Nanobody substitutions against a DUF493 domain-containing protein

The target is a DUF493 domain-containing protein from Cytophagales: MGTEEFYASLRQKLEETNQYPVMYMFKFIVPTLTNKAAEVTALFGKDANITSRQSSNGKFTSITVRLVMLSSDEIIEKYQQVGKIEGVIML

The starting binder is a nanobody, numbered sequentially along its chain: QVQLVESGGGLVQPGGSLRLSCAASGFDFSRMLENWYRQVPGQGLEWVTSIGPFGFASYADSVKGRFTVSRDNPKSTVSLQMNSLKPEDTGVYYCMAIDVDDFDQLHWGQGTQVTVSS

A model of the two together, with the target as the first chain:
């Protein structure tokens, strides 16, 4: 599945499953002890509720971002912005 | 009770293809990061690919462009399409699920053998 086809499918699912505005939850996994967590969190403003938790071996950090999103387009834009950061697993 | 069952392994010639499947039961599949790992003879366990609940996929450099992971949440299955197989892809392939909110809960399948032999 190509990248454009993937995002078109994701947009459709987001529109079918949510009413906007929605409190959306993003989840990401990054390596601990890198700048990646800071790079991810910098993409979200002060209105986002951001929490994190390390894996049991301490090598990875799970980042949860809760933020009110006004549209499926805004959600997709955030995924595209985070996707440019190498080494981030988008959940 | 949580179960992951892999299938689809076998013997294939170099350049060939296989499709692995992982059937999941006993947990909320929609909340899981699904992973494929492989045990290559003489090497440790190697991460192959991951796919998140929304279908975002990540791949090891050694398989990019050759392997495609997919998931079907309604059917609680993860699939791995392996193309252009090489002898170095030989190994036991494991499906692994991890709760995105609780990284301490790992669920492993029993593995399926993939043999790429000329």
């Amino acid at each position: 599945m190509g990248t454009e086809e993937f995002y078109a499918s994701l947009r459709q699912k987001l529109e079918e499953t949510n009413q906007y505005p929605v409190m959306y939850m993003f989840k990401f996994i990054v390596p601990t002890l890198t700048n990646k967590a800071a790079e991810v969190t910098a993409l979200f403003g002060k209105d986002a509720n951001i929490t994190s938790r390390q894996s049991s071996n301490g090598k990875f950090t799970s980042i949860t971002v809760r933020l009110v999103m006004l549209s499926s387009d805004e959600i997709i834009e955030k995924y595209q912005q985070v996707g440019k950061i190498e080494g981030v697993i988008m959940l | 009770q949580v179960q992951l069952v892999e299938s689809g392994g076998g013997l294939v010639q170099p350049g060939g293809s296989l499709r692995l499947s992982c059937a999941a039961s006993g947990f909320d599949f929609s909340r899981m990061l699904e992973n494929w790992y492989r045990q290559v003879p003489g090497q440790g366990l190697e991460w192959v690919t991951s796919i998140g609940p929304f279908g975002f996929a990540s791949y090891a450099d050694s398989v990019k462009g050759r392997f495609t992971v997919s998931r079907d949440n309604p059917k609680s299955t993860v699939s791995l399409q392996m193309n252009s197989l090489k002898p170095e892809d030989t190994g036991v392939y494991y499906c692994m699920a991890i709760d995105v909110d609780d990284f301490d809960q790992l669920h492993w399948g029993q593995g399926t053998q993939v043999t790429v032999s000329s």

Every structure and binding outcome here is computed, and none has been measured.

A colleague expects Leu33Ala to bind more poorly than the starting design. Do the predictions agree?

Prediction: No, it binds far more strongly and becomes the incumbent, the best design so far. In CDR1, Leu33 packs against target Ile89 and Leu91, while alanine keeps only Ile89. The binder's Trp47 gains contact with target Glu86 and Gly87, and its Ile98 with target Phe60, although its Asp101 loses a salt bridge to target Lys27. The smaller side chain probably lets the surrounding surface settle against the target.

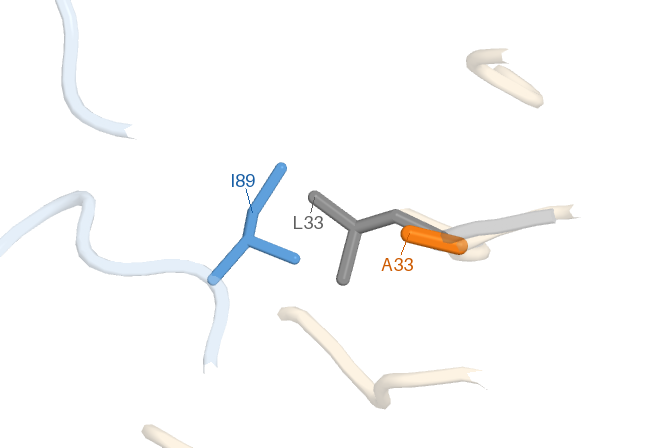
Leu33Ala beside target Ile89, with the old binder laid onto the new pose, the old side chain gray, the new one orange and target residues blue. Dashes in these pictures mark polar contacts in a single prediction; only those that persist from model to model count as bonds in the text.

Does Ser50Ile + Ser58His improve predicted binding?

Prediction: No, it binds worse than the incumbent. Both CDR2 replacements pack against target Ile89, which Ser50 only grazed, and position 58 trades a backbone hydrogen bond with target Val88 for one with Met90. The pose shifts, restoring the Asp101 salt bridge but costing the binder its Ala33 and Trp47 contacts. The added bulk may push the binder out of its seat.

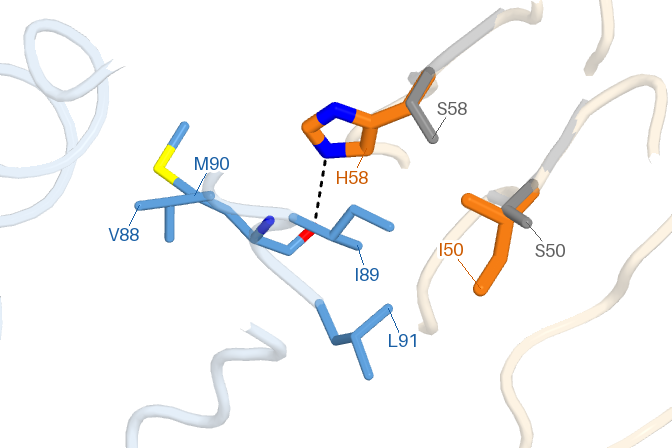
Ser50Ile + Ser58His near target Val88, Ile89 and Met90, with the old binder laid onto the new pose.

Is Ser58Asn worth making?

Prediction: Not for binding, which stays about the same, so the incumbent remains. Asparagine keeps the hydrogen bond to the backbone of target Val88, adds one to that of Ile85 and rests against Gly83. The binder's Asp61 also meets target Glu86. An amide suits exposed backbone, yet these extra contacts bring no clear gain.

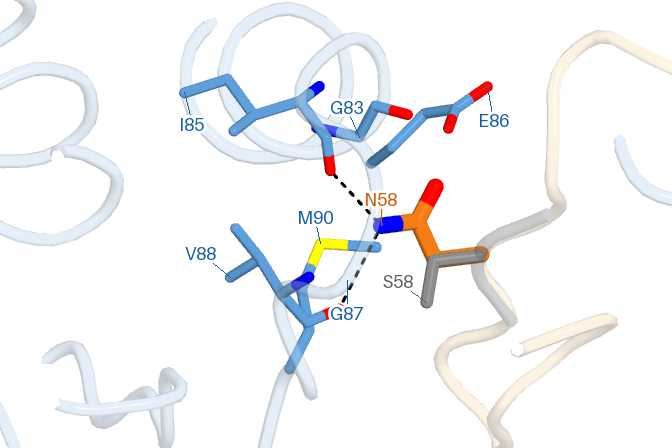
Ser58Asn with target Gly83, Ile85 and Val88.

Is my colleague right to expect weaker binding from Gly52Phe + Gly55Tyr + Ile98Phe?

Prediction: Yes, binding is far weaker, and the variant is dropped. In the incumbent, the CDR2 glycines 52 and 55 lightly touch target Met90 and Phe6 respectively, and Ile98 in CDR3 packs against target Phe60. The variant finds no dependable pose, so its contacts cannot be read. The rings may crowd the interface, or the loop may need glycine's flexibility.

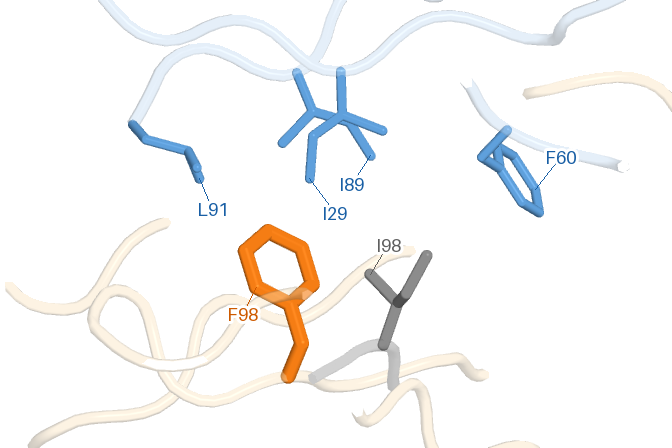
Ile98Phe with target Ile29, Phe60, Ile89 and Leu91.

Would Phe56Ser be expected to bind better?

Prediction: No, it binds far worse and is set aside. The binder's Phe56, in CDR2, nestles among target Phe6, Tyr7, Leu10 and Tyr79, all on helices, and Met90. Serine keeps Phe6 and Met90 and hydrogen-bonds to the Met90 backbone, but loses the rest. As the only substitution here, it suggests that a polar bond cannot replace a ring filling this hydrophobic pocket.

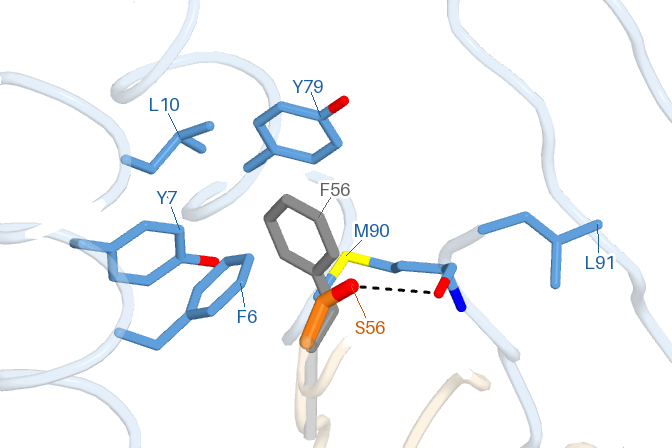
Phe56Ser among target Phe6, Tyr7, Leu10, Tyr79 and Met90.

How about Phe54Tyr + Val100Asp + Phe103Tyr?

Prediction: Probably not worthwhile, as binding falls sharply and the incumbent stays. Tyr54 in CDR2 makes only glancing contacts, as phenylalanine did. In CDR3, Asp100 keeps valine's contact with target Leu91 and adds a salt bridge to Lys27. Tyr103 hydrogen-bonds to the backbone of target Arg53 and Gln54 but leaves Phe60. The binder also loses Ala33's packing on target Ile89 and Ile98's on Phe60. The polar gains may not repay the lost hydrophobic packing, though no single substitution can be blamed.

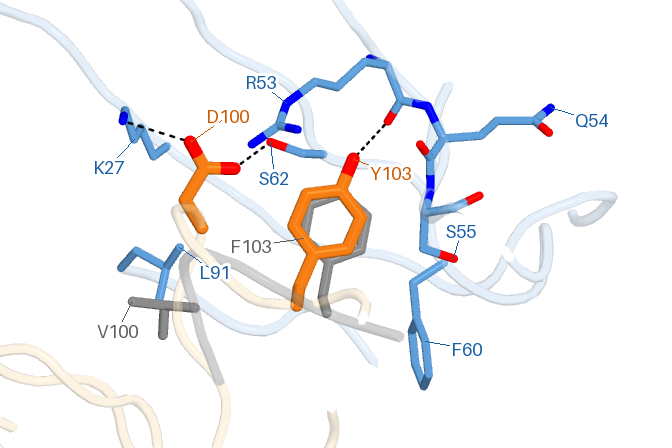
Val100Asp and Phe103Tyr with target Lys27, Arg53, Gln54, Phe60 and Leu91.

My colleague thinks Phe56Leu + Phe103His + Asp104Thr will model as a poorer binder. Is that so?

Prediction: Yes, it binds worse and is not kept. Leu56 stays in the pocket but no longer reaches target Leu10. His103 holds target Ile29, Ser55 and Phe60 while losing Arg53, Gln54 and Ser62. Thr104 in CDR3 still touches the target loop at Ser55 and Ser56, but lacks aspartate's hydrogen bonds to those residues and Asn57. Any of these losses could contribute.

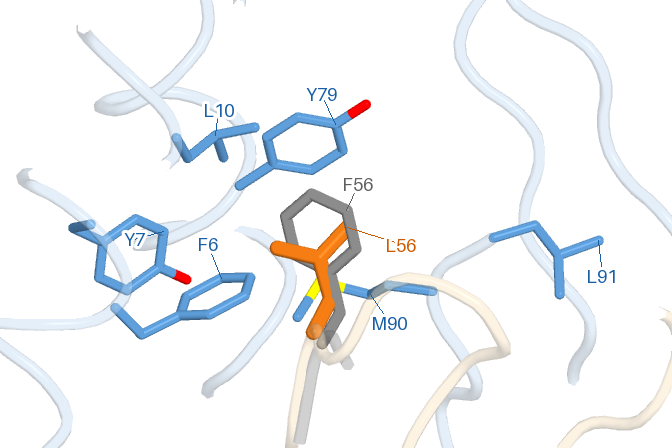
Phe56Leu with target Phe6, Tyr7, Leu10, Tyr79 and Met90.

Does predicted binding go up with Ile98Leu + Phe103Leu?

Prediction: Yes, binding improves, and this pair joins Ala33 in the new incumbent. Leu98 packs against target Phe60 as isoleucine did. Leu103 gives up target Arg53 and Gln54 but keeps Ile29, Ser55, Phe60 and Ser62, and the binder's Val100 now reaches target Ile29. Leucines may fit this largely strand-built surface more snugly, though their separate effects are unknown.

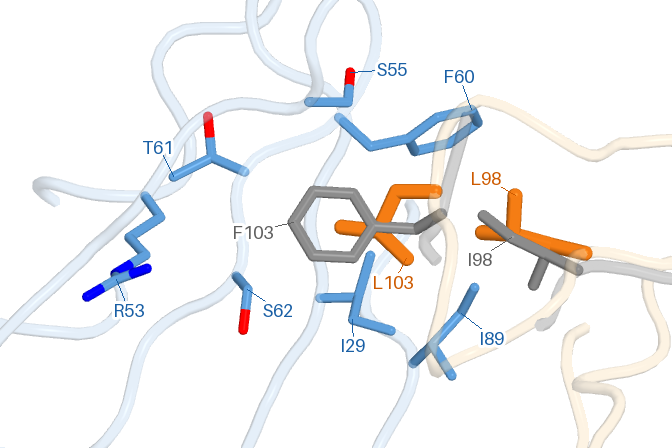
Ile98Leu + Phe103Leu with target Ile29, Arg53, Ser55, Phe60 and Ser62.

Is Ser58Asn + Met96Phe + Asp104Leu worth trying?

Prediction: Probably not, since binding drops steeply, leaving the incumbent in place. Asn58 again bonds to the backbone of target Ile85 and Val88. Met96 in CDR3 brushed target Phe60, whereas Phe96 makes no lasting contact. Leu104 cannot form aspartate's hydrogen bonds with target Ser56 and Asn57. Since Ser58Asn alone was neutral earlier, suspicion falls on the other two.

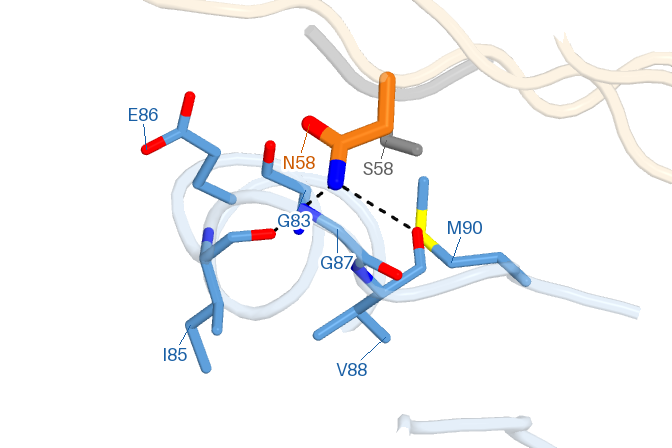
Ser58Asn beside target Gly83, Ile85 and Val88.

Should I share a colleague's expectation that Gly52Glu + Phe56Gly weakens binding?

Prediction: Yes, it is far weaker than the incumbent and is discarded. No reliable pose emerges. Glycine removes the ring that fills the target's hydrophobic pocket, while glutamate puts bulk and charge where Gly52 skimmed target Ile89 and Met90. Given the serine result, losing Phe56 could be explanation enough.

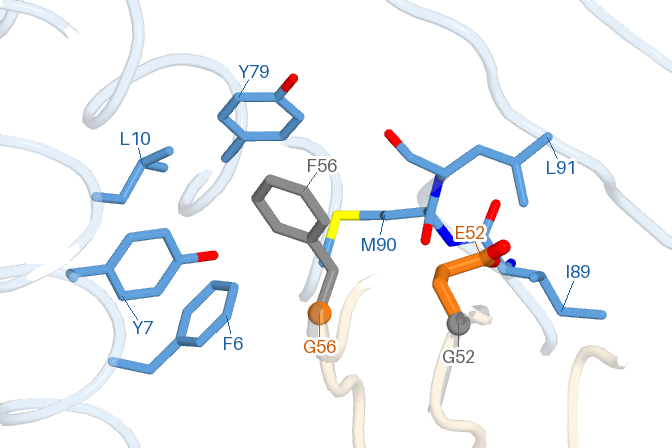
Gly52Glu + Phe56Gly near target Phe6, Tyr79, Ile89 and Met90, with the variant laid onto the earlier design's pose.

Is Phe54Glu + Ser58Asn + Leu106Glu predicted to bind better?

Prediction: Yes, binding rises, and all three pass into the new incumbent. Glu54, like phenylalanine, only skims target Phe6 and Leu91. Asn58 adds its bond to the target's Ile85 backbone. In CDR3, Leu106 grazed target Phe60, whereas Glu106 forms a salt bridge with Lys59. The binder's Asp61 also engages target Glu86, and its Leu98 reaches target Ile29. Polar residues may suit the rim better than underused hydrophobic ones, but the credit cannot be divided.

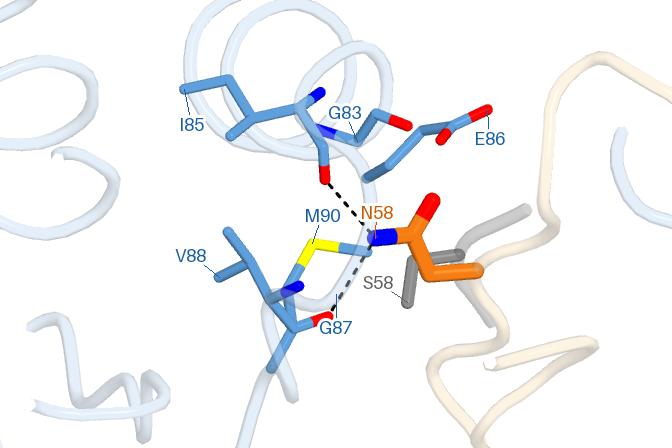
Ser58Asn and the target segment from Gly83 to Met90.

Would Gly55Val + Phe56Leu pay off?

Prediction: Probably not, because binding declines, so the incumbent holds. Val55 merely brushes target Phe6, as glycine did. Leu56 keeps target Phe6, Tyr79 and Met90 but loses Tyr7, Leu10 and Leu91, and the binder's Pro53 also leaves Leu91. A new salt bridge from binder Glu54 to target Lys13 apparently fails to offset a less completely filled pocket.

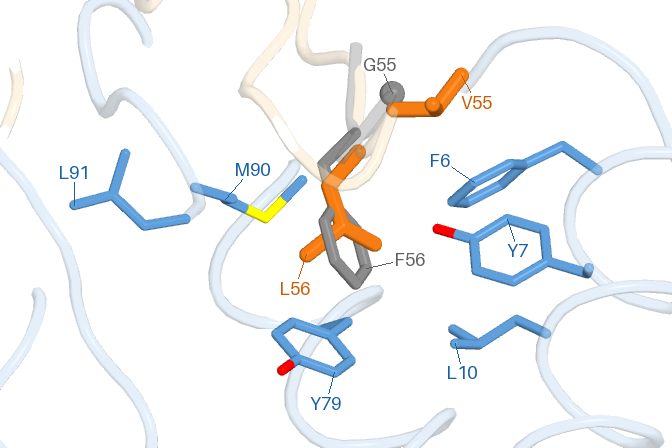
Gly55Val + Phe56Leu with target Phe6, Tyr7, Leu10, Tyr79, Met90 and Leu91.

A colleague expects Asp99Asn + Glu106Val to bind less well than the incumbent. What is your view?

Prediction: No, binding is comparable, and the incumbent is retained. Position 99 in CDR3 has no persistent target contact with either residue. Val106 gives up the salt bridge to target Lys59 and only grazes Phe60. Unless the substitutions offset each other, that bridge seems to contribute little.

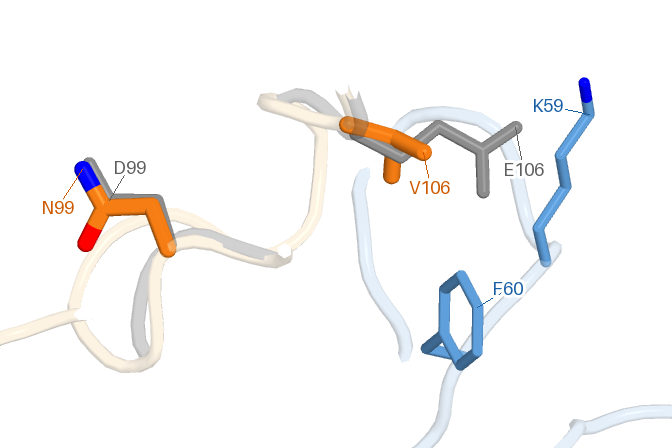
Asp99Asn + Glu106Val with target Lys59 and Phe60.

Does Gly52Val + Phe56Leu strengthen modelled binding?

Prediction: No, it binds far worse and is not carried forward. Val52 packs against target Leu91, where glycine lay lightly on Ile89 and Met90. Leu56 loses target Leu10, Tyr79 and Leu91. The binder's Pro53 parts from target Leu91, and its Leu98 from target Ile29. The fall exceeds those of the earlier Phe56Leu variants, hinting that position 52 has little room for a side chain.

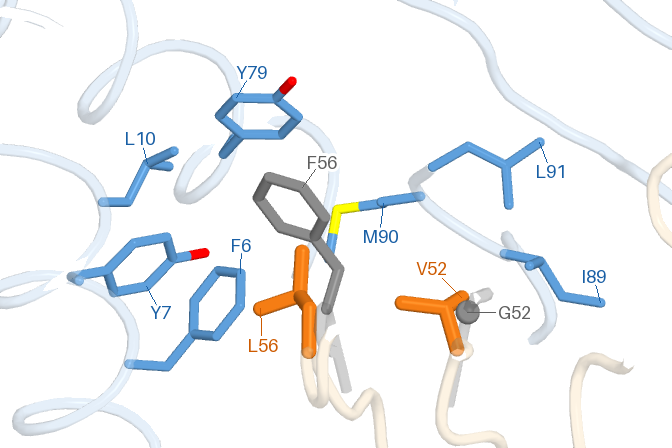
Gly52Val + Phe56Leu with target Phe6, Tyr7, Tyr79, Ile89, Met90 and Leu91.

Is there a case for Ser50Met + Phe56His + Leu103Phe?

Prediction: Probably not, as binding falls a long way below the incumbent, which stays. Met50 packs against target Ile89, which serine hardly met. His56 loses target Tyr7, Leu10 and Leu91, and its polar ring is probably a poor match for the pocket. Phe103 regains target Arg53 and Gln54, while the binder's Asp104 loses its hold on target Asn57. Their individual costs cannot be separated.

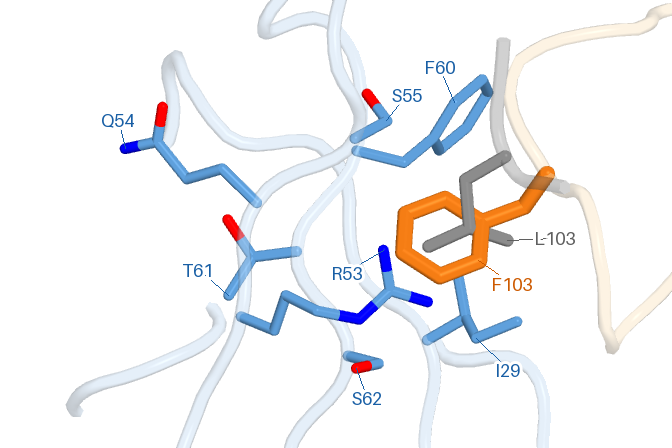
Leu103Phe with target Ile29, Arg53, Gln54, Ser55, Phe60 and Ser62.

Is it true, as my colleague thinks, that Asp101Glu lowers predicted binding?

Prediction: No, binding is about the same, and the incumbent stands. Neither residue at this CDR3 position holds a steady target contact. The longer side chain keeps the charge but does not recover the starting design's salt bridge to target Lys27.

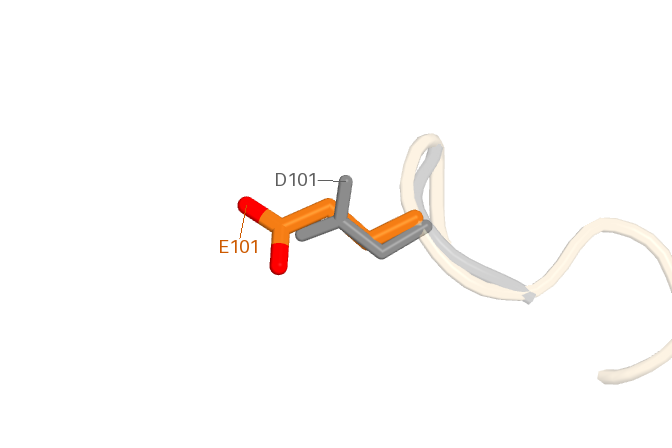
Asp101Glu, with no target residue close enough to be drawn.

The best design overall carries Leu33Ala + Phe54Glu + Ser58Asn + Ile98Leu + Phe103Leu + Leu106Glu. It has a confidently modelled interface and is predicted to bind far better than the start.

Its sequence is: QVQLVESGGGLVQPGGSLRLSCAASGFDFSRMAENWYRQVPGQGLEWVTSIGPEGFANYADSVKGRFTVSRDNPKSTVSLQMNSLKPEDTGVYYCMALDVDDLDQEHWGQGTQVTVSS

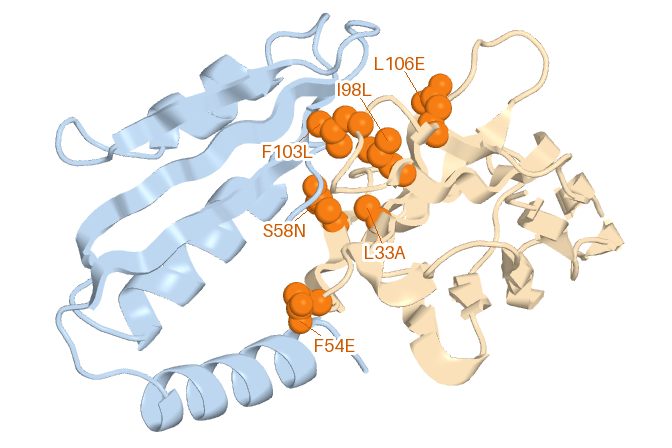
The whole final complex, with the target pale blue, the binder pale orange and side chains that differ from the start as orange spheres.

What does this target want from a binder?

The predictions favor phenylalanine at binder position 56, filling the pocket of target Phe6, Tyr7, Leu10, Tyr79, Met90 and Leu91. Every variant replacing it fared worse, though only serine was tried alone. They also favor a small residue at 33 against target Ile89, a fit that brings binder Trp47 onto target Glu86 and Gly87. In CDR3, the preferred combination is aliphatic: Leu98, Val100 and Leu103 around target Ile29 and Phe60.

Polar contacts belong at the edges. The favored design keeps Asp104 hydrogen-bonded to target Ser56 and Asn57, and Asn58 bonded to the backbone of target Ile85 and Val88, although serine does about as well there. Binder positions 54, 99, 101 and 106 appear more forgiving.

The predictions argue against enlarging binder Ser50, Gly52 or Gly55, or placing tyrosine or histidine at 103, although all of that evidence comes from combined substitutions. Above all, they discourage giving up close hydrophobic fit for an extra hydrogen bond or salt bridge.